Researcher: The target is a DUF7793 domain-containing protein from Flavobacteriales bacterium.

Target sequence: MSHAFTYQAPYGTFHFSEGLLTVELAEDLIVDLPLMQRVSAQRLELLGDREVAELIVIPRAHLLLDRAALTWMAQASSLSGVHHRAIVVPAHLLVWRDRLYQMISRLRPNVRVFRNRRVAKAWLQDRAGTFTPRTAERTEASLEMGVEVSG

Starting minibinder sequence: QYEYDTPEEQRRADRHLARRSLRVMARMSAETLGEPPDPVTEEQIEQYARTLAGFDAEDRARMRRLVEKGERRLGIPPQ

Structure prediction before any mutation:
């Protein structure tokens, strides 16, 4: 209770509990670089130097997404205070997903793109619960759970 | 609420809006990154248009306004 909060902004809702920050972006937005930089700045104002896992949820409808904004979210300058970041991208915006996923995975293994919010949250919780410098374990990428070959 | 007389006309309009949306997104990225814009393929347009087909007329109008906002930001004349 004393460690949890919700903060509402016009562009989205920030919810923090037990080391996990969830940012749910508002609908009817152009998600561009300045917006995501504002989200990062707001996180730092709310949490200071506190290390968190971050879940960014991009809503399904009425949204334009700048690929540069997502790319920036994989860069070190956006990750101060964030030990792992999961980004949930709606299926209809996945026209860049394979390309963007490959690029992000090569640059930052602690940043991943998901289509499913529940899977993204599970990935973050697994990483937050198992991180230790001495006994860090390699875990299969959760994005590949349930991969199915189609005709 | 239908905006057009036939389902075929609505599908064509959805593909047009999808193409505009994808163009805006590709050009925003290109300007931010200083790169040529990503190609917009017919497969991508059809995938996006399928999502728009699930919108009602009010939702399509909201998306159209957002695309127009993006076009203005990029200096693209409205279609």
């Amino acid at each position: 209770m004393s460690h949890a909060f919700t903060y509402q902004a016009p562009y989205g809702t920030f919810h923090f509990s037990e080391g996990l920050l969830t940012v749910e972006l508002a609908e009817d937005l152009i998600v561009d670089l300045p917006l995501m930089q504002r989200v990062s700045a707001q996180r730092l104002e709310l949490l200071g130097d506190r290390e968190v896992a971050e879940l960014i949820v991009i809503p399904r409808a009425h949204l334009l997404l700048d690929r540069a904004a997502l790319t920036w979210m994989a860069q070190a300058s956006s990750l101060s205070g964030v030990h792992h970041r999961a980004i949930v991208v709606p299926a209809h915006l996945l026209v860049w997903r394979d390309r963007l996923y490959q690029m992000i995975s090569r640059l930052r293994p602690n940043v991943r793109v998901f289509r499913n919010r529940r899977v993204a949250k599970a990935w973050l919780q697994d990483r937050a619960g198992t991180f230790t410098p001495r006994t860090a374990e390699r875990t299969e990428a959760s994005l590949e759970m349930g991969v199915e070959v189609s005709g | 609420q239908y905006e057009y007389d036939t389902p075929e006309e609505q599908r064509r309009a959805d593909r047009h809006l999808a193409r505009r949306s994808l163009r805006v997104m590709a050009r925003m990225s290109a300007e931010t990154l200083g790169e040529p814009p990503d190609p917009v393929t017919e497969e991508q347009i059809e995938q996006y248009a399928r999502t728009l087909a699930g919108f009602d007329a009010e939702d399509r109008a909201r998306m159209r306004r957002l695309v127009e906002k993006g076009e203005r930001r990029l200096g693209i004349p409205p279609q």

Modeller: All structures and outcomes here are computed predictions, not measurements.

Researcher: The first trial is D59→H, in the binder's third helix. The aspartate hydrogen-bonds to target H62 and rests against it. What happens?

Modeller: Predicted affinity increases, so this becomes the template, the running best on which the next replacement is made. H59 has no steady target contact. Binder Y48 gains a hydrogen bond to the backbone of target L63, while binder S29 loses its bonds to target D66 and R67. These contacts don't clearly explain the gain.

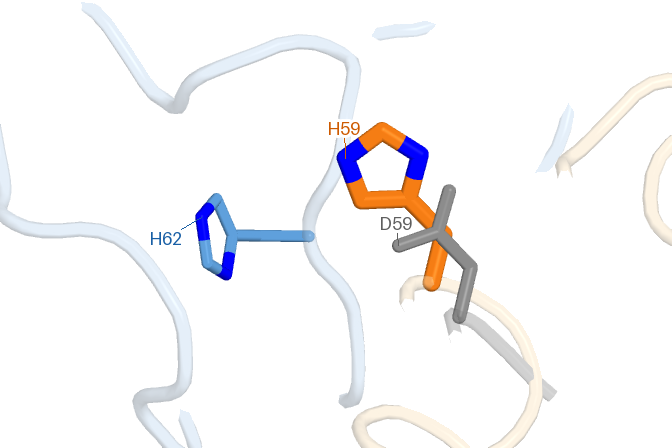
D59→H beside target H62, with the old side chain gray, the new one orange and the target's residues blue. Here and below, any dashes link polar atoms that lie close in one sampled model; the text counts only contacts that most of the models share.

Researcher: What about E35→K? This binder loop glutamate forms a salt bridge with target R67.

Modeller: The predicted effect is strongly negative. K35 finds no steady partner, although binder S29 recovers its hydrogen bonds. Reversing the charge probably turns attraction to the arginine into repulsion.

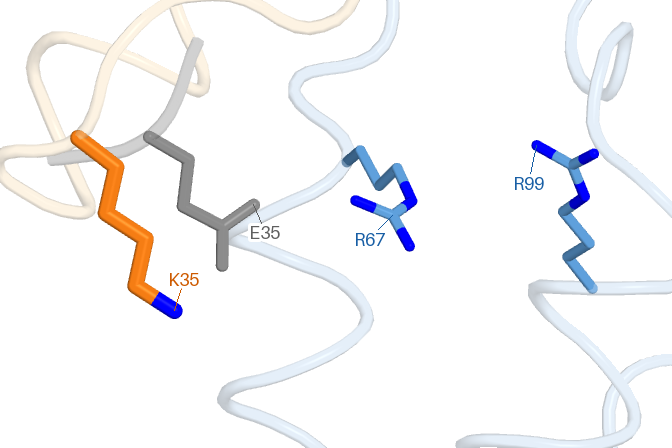
E35→K with target R67 and R99.

Researcher: Next is L33→Y + Q44→K + R62→H. The leucine touches target A68, the glutamine hydrogen-bonds to the backbone of target V95, and the arginine pairs with target E27 and D28.

Modeller: That design is far less likely to bind, by the model, and cannot be placed on the target with confidence. A bulky tyrosine, an added charge or lost salt bridges could each be responsible.

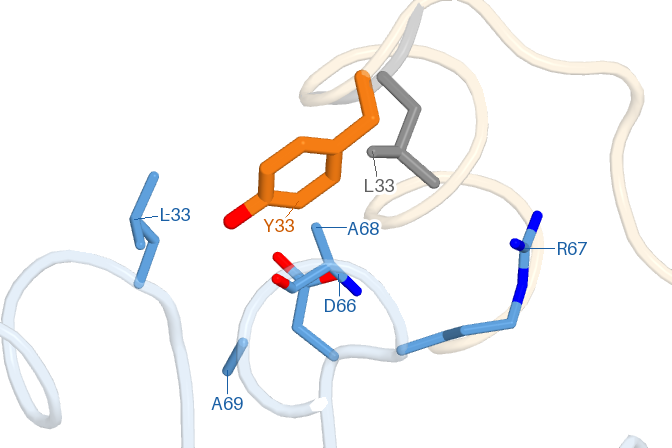
L33→Y, laid onto the earlier design's pose, near target D66, R67 and A68.

Researcher: And V24→E, in the binder's first helix, where valine lies against target L64?

Modeller: Predicted affinity decreases sharply, and no reliable pose emerges. A carboxylate beside that leucine would probably lose water without gaining a polar partner.

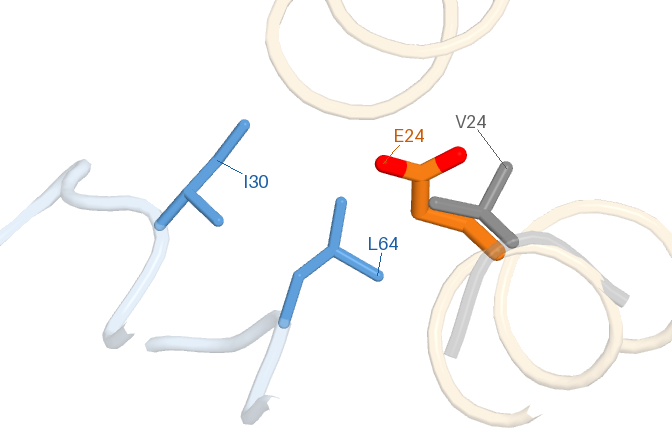
V24→E, overlaid on the earlier pose, with target I30 and L64.

Researcher: How does L33→A fare? That binder leucine, also in the first helix, contacts target A68.

Modeller: It has a large negative predicted effect, leaving the binder's placement uncertain. Alanine may be too short to preserve the hydrophobic contact with this target helix.

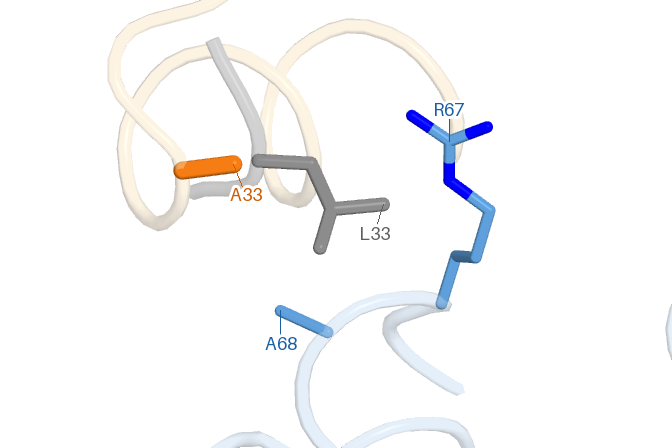
L33→A with target R67 and A68.

Researcher: Consider L33→M + T51→M + L66→M. The first of these residues touches target A68, the second target H92, and the third target D28, L29, I30 and L64.

Modeller: By the model, binding becomes much less likely, with no trustworthy arrangement of the complex. Methionine is hydrophobic, but its flexible, unbranched chain may fit these sites poorly. No single replacement can be blamed.

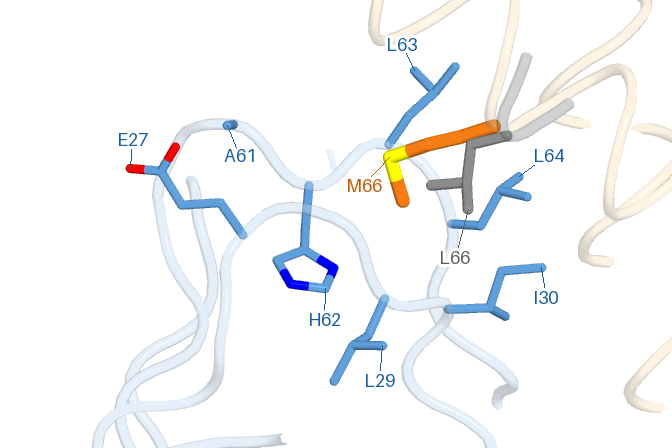
L66→M among target L29, I30, H62, L63 and L64.

Researcher: What of F55→Q + K69→R? The phenylalanine, in a binder loop, only grazes target R60, and the third-helix lysine just reaches target I30.

Modeller: The predicted effect is positive, and both replacements join the template. Q55 has no steady contact, while R69 hydrogen-bonds to the backbone of target D28. Other contacts shift, with binder Q47 meeting target V95, binder H59 and R62 meeting target H62, and binder Y48 losing its hydrogen bond. Arginine's longer reach may help, though its contribution isn't isolated.

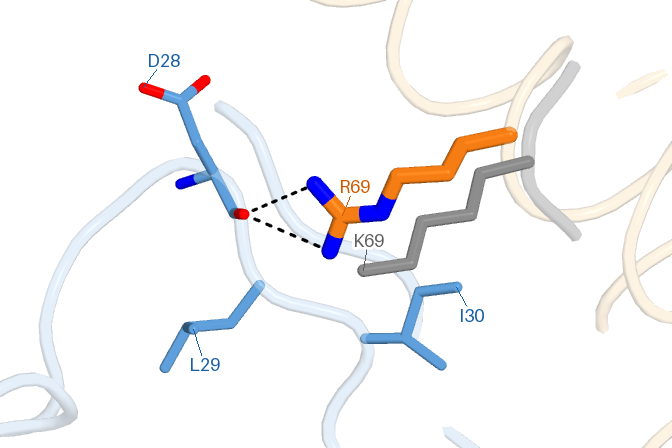
K69→R with target D28, L29 and I30.

Researcher: Now T32→S + Q44→Y + H59→E. The threonine hydrogen-bonds to target D66 and touches target L33 and A68. The glutamine now lies against target W96, and the histidine against target H62.

Modeller: Predicted affinity increases, and the template takes all three. S32 keeps the bond to target D66, and E59 stays against target H62. Y44 covers target V95 and W96 and hydrogen-bonds to the valine's backbone. Binder S29 and L33 also gain contacts with target R67. An aromatic ring plausibly suits the valine and tryptophan surface, but the credit belongs to the combination.

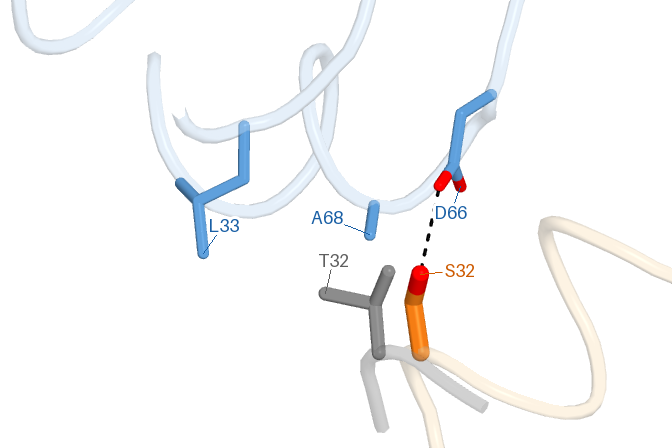
T32→S with target L33, D66 and A68.

Researcher: What does L66→V do? This third-helix leucine sits among target D28, L29, H62, L63 and L64.

Modeller: The design is less likely to bind, by the model. V66 no longer reaches target L29 or H62, and binder S29 loses its bond to the backbone of target R67. The shorter side chain probably fills the site less completely.

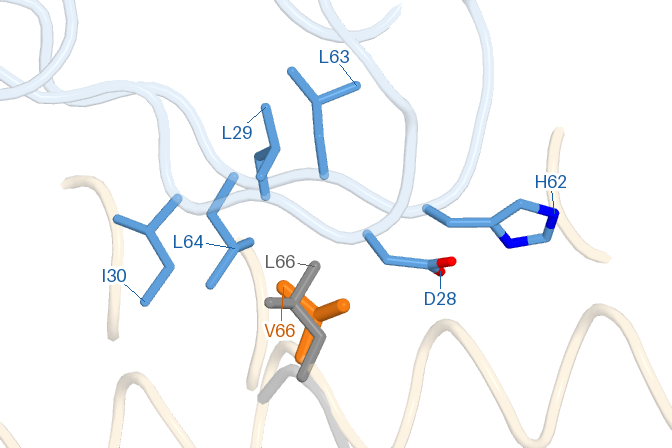
L66→V with target D28, L29, H62, L63 and L64.

Researcher: Take D38→E. The binder loop aspartate forms salt bridges with target R67 and R97 and leans on target W96.

Modeller: Predicted affinity is about unchanged, so the template keeps aspartate. E38 retains only the bridge to target R67. Preserving that charge pair may be enough here.

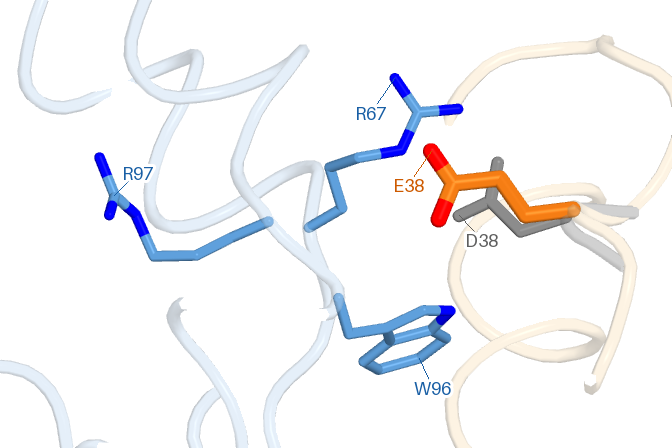
D38→E with target R67, W96 and R97.

Researcher: And E35→K + R69→K? The glutamate pairs with target R67, and the arginine now rests on target I30.

Modeller: Predicted affinity decreases greatly, and the model settles on no dependable pose. The charge reversal is the likelier cause, since it is damaging alone in an earlier template, but shortening binder residue 69 may contribute.

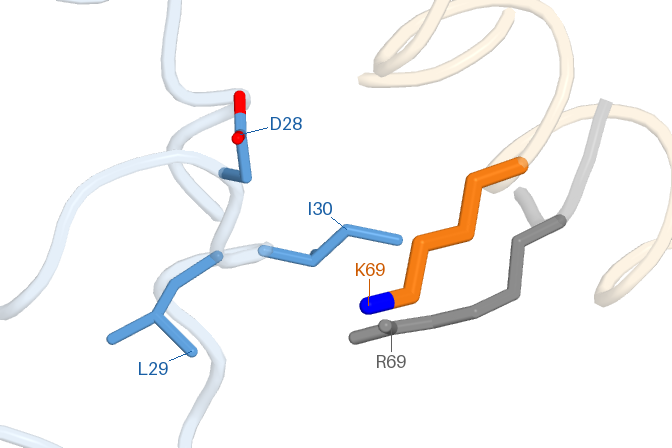
R69→K with target D28, L29 and I30.

Researcher: What about R69→N alone, at that same contact with target I30?

Modeller: The predicted effect is strongly negative. N69 makes no lasting contact. Binder S29 also loses its bond to target R67, and binder Y48 leaves target L93. Asparagine probably lacks the long aliphatic stretch that lets arginine lie against isoleucine.

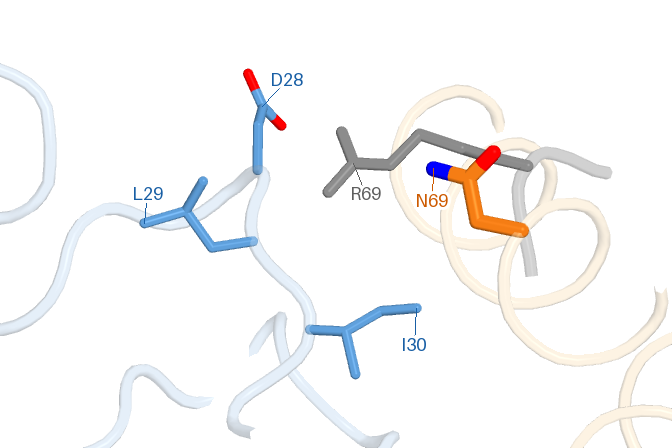
R69→N with target D28, L29 and I30.

Researcher: The next trial is E68→A, at a third-helix position with no steady target contact.

Modeller: The predicted effect is neutral, and the template stands. Alanine doesn't engage the target either, which probably explains the tolerance.

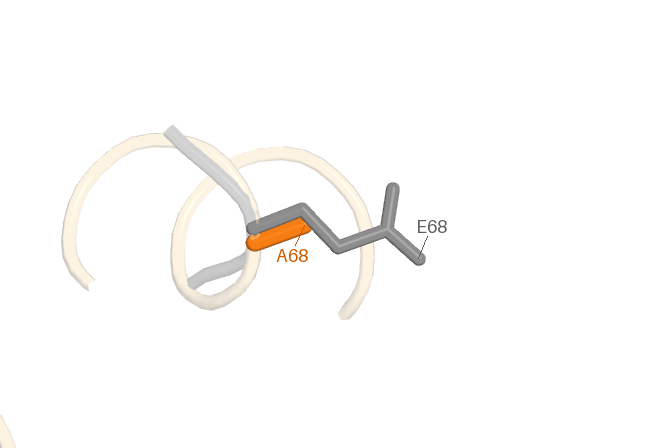
E68→A, with no target residue near enough to draw.

Researcher: How about R11→E + R65→A + L66→V? Neither arginine has a regular target partner, while the leucine touches target D28, L29, H62, L63 and L64.

Modeller: The design is about as likely to bind, by the model, and isn't carried forward. Binder E11 and A65 make no steady contacts, and V66 again loses target L29 and H62. Since valine alone is unfavorable, the other replacements may offset its cost, perhaps through overall charge. The contacts don't show how.

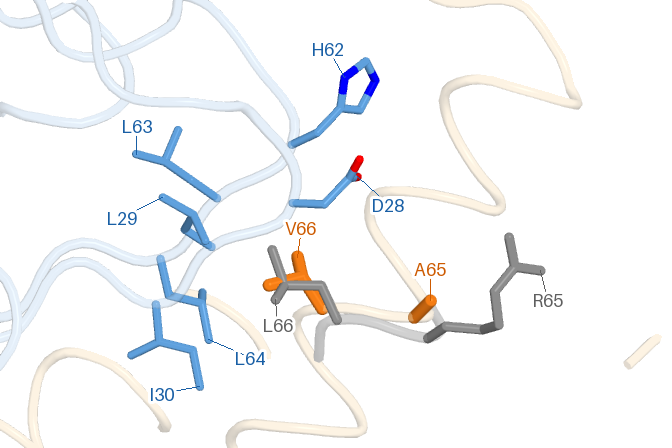
L66→V + R65→A near target D28, L29, H62, L63 and L64.

Researcher: And E42→D, in the binder's second helix? The glutamate has no consistent contact with the target.

Modeller: Predicted affinity holds roughly level, so the template stays. D42 likewise lacks a partner, and shortening a side chain outside the interface while keeping its charge presumably disturbs little.

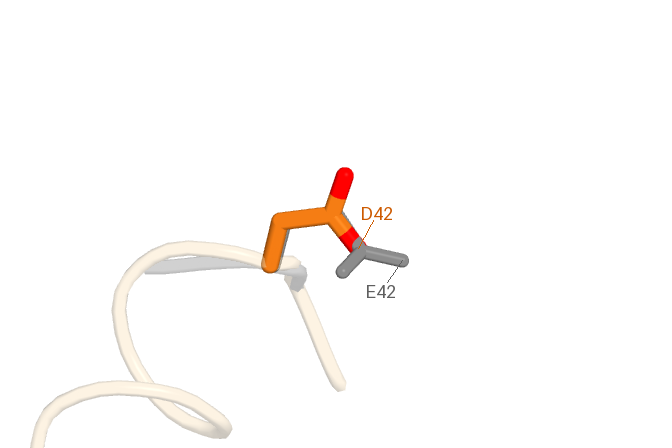
E42→D, with no target residue within drawing range.

Researcher: What follows from R62→Q? This third-helix arginine makes salt bridges with target E27 and D28 and touches target H62.

Modeller: There is a steep decrease in predicted affinity, and the pose becomes uncertain. Glutamine can hydrogen-bond but is shorter and uncharged, which suggests that this acidic patch needs a long, positive partner.

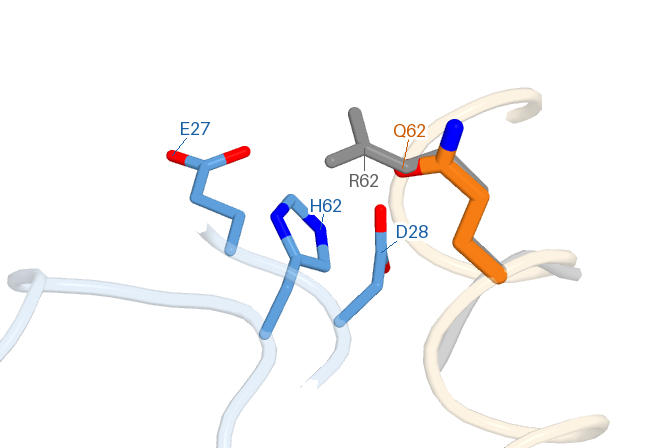
R62→Q, laid onto the earlier pose, with target E27, D28 and H62.

Researcher: Then L33→V + R62→T. The leucine contacts target R67 and A68, and the arginine engages target E27, D28 and H62.

Modeller: Binding is far less likely, by the model, which cannot position the binder reliably. Both replacements shorten side chains at positions already sensitive to single changes, so lost packing and lost charge may both matter. Beta-branched residues also tend to suit helices less well.

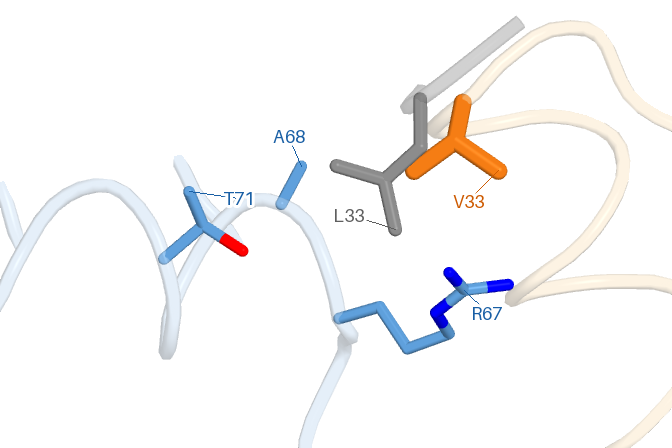
L33→V with target R67, A68 and T71.

Researcher: What happens with V24→F + S32→A + E59→N? The valine brushes target L64, the serine hydrogen-bonds to target D66, and the glutamate touches target H62.

Modeller: The predicted effect is large and negative, with no convincing pose to inspect. Alanine lacks the hydroxyl that bonds to the aspartate, and phenylalanine might crowd the interface, but this trial can't separate the three replacements.

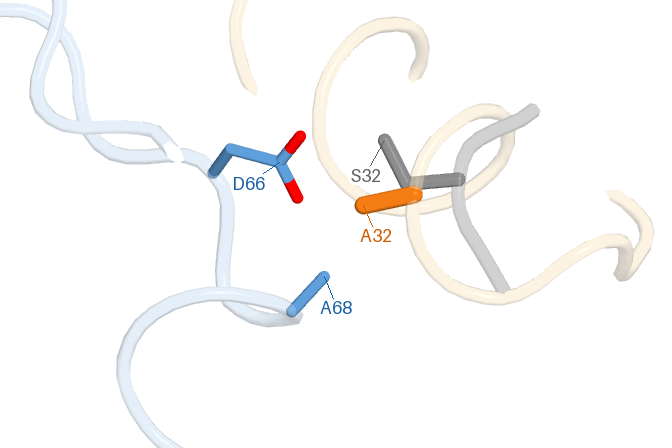
S32→A, superimposed on the earlier pose, with target D66 and A68.

Researcher: And Y44→E? This second-helix tyrosine lies over target V95 and W96 and hydrogen-bonds to the valine's backbone.

Modeller: Predicted affinity decreases markedly. E44 only skims target W96, while binder Y48 loses target L93 and binder R73 loses target I30. A charged carboxylate is probably a poor match for this hydrophobic patch.

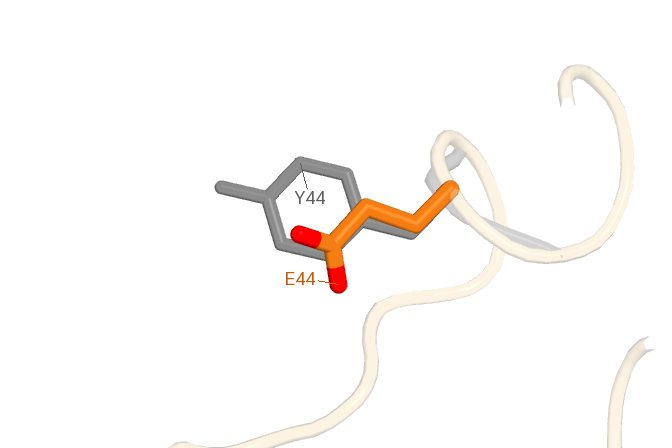
Y44→E, with the old binder laid onto the new pose and no target residue close enough to draw.

Researcher: Which design is best overall?

Modeller: It is the template carrying T32→S + Q44→Y + F55→Q + D59→E + K69→R relative to the start. By the model it is far more likely to bind than the starting design, and its interface is predicted with confidence.

Final sequence: QYEYDTPEEQRRADRHLARRSLRVMARMSAESLGEPPDPVTEEYIEQYARTLAGQDAEERARMRRLVERGERRLGIPPQ

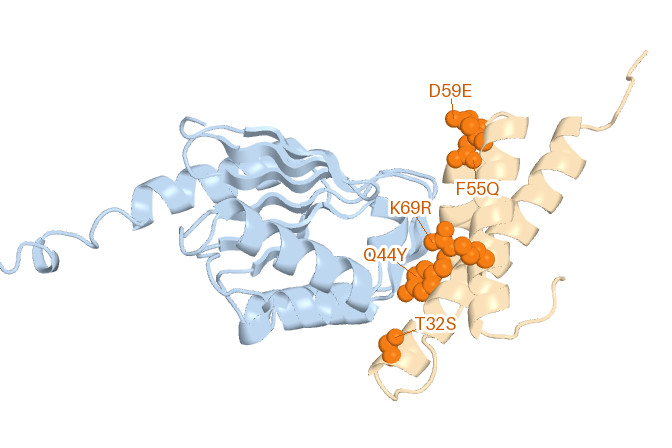
The whole final complex, with the target pale blue, the binder pale orange and side chains that differ from the start as orange spheres.

Researcher: So what does this target want from a binder?

Modeller: The predictions favor matched charges around a hydrophobic center. The clearest cases are binder E35 opposite target R67, and binder R62 opposite target E27 and D28. Binder position 38 also pairs with target R67 and accepts either acidic residue.

For packing, they favor leucine at binder position 33 against target R67 and A68, leucine at 66 between target L29 and L64, and a long arginine at 69 over target I30. Binder M25 and M28 add hydrophobic contacts, though no trial tests them. The best design also has tyrosine at 44 over target V95 and W96, and a hydroxyl at 32 for target D66, the latter supported only by combined replacements.

The predictions argue against reversing the charge at binder position 35, neutralizing 62, shortening 33 or 69, and putting glutamate at 24 or 44, beside hydrophobic target residues. Valine at 66 carries a smaller cost that depends on its accompanying replacements. Binder positions 42 and 68, which lack steady target contacts, tolerate the replacements tried but offer no predicted gain.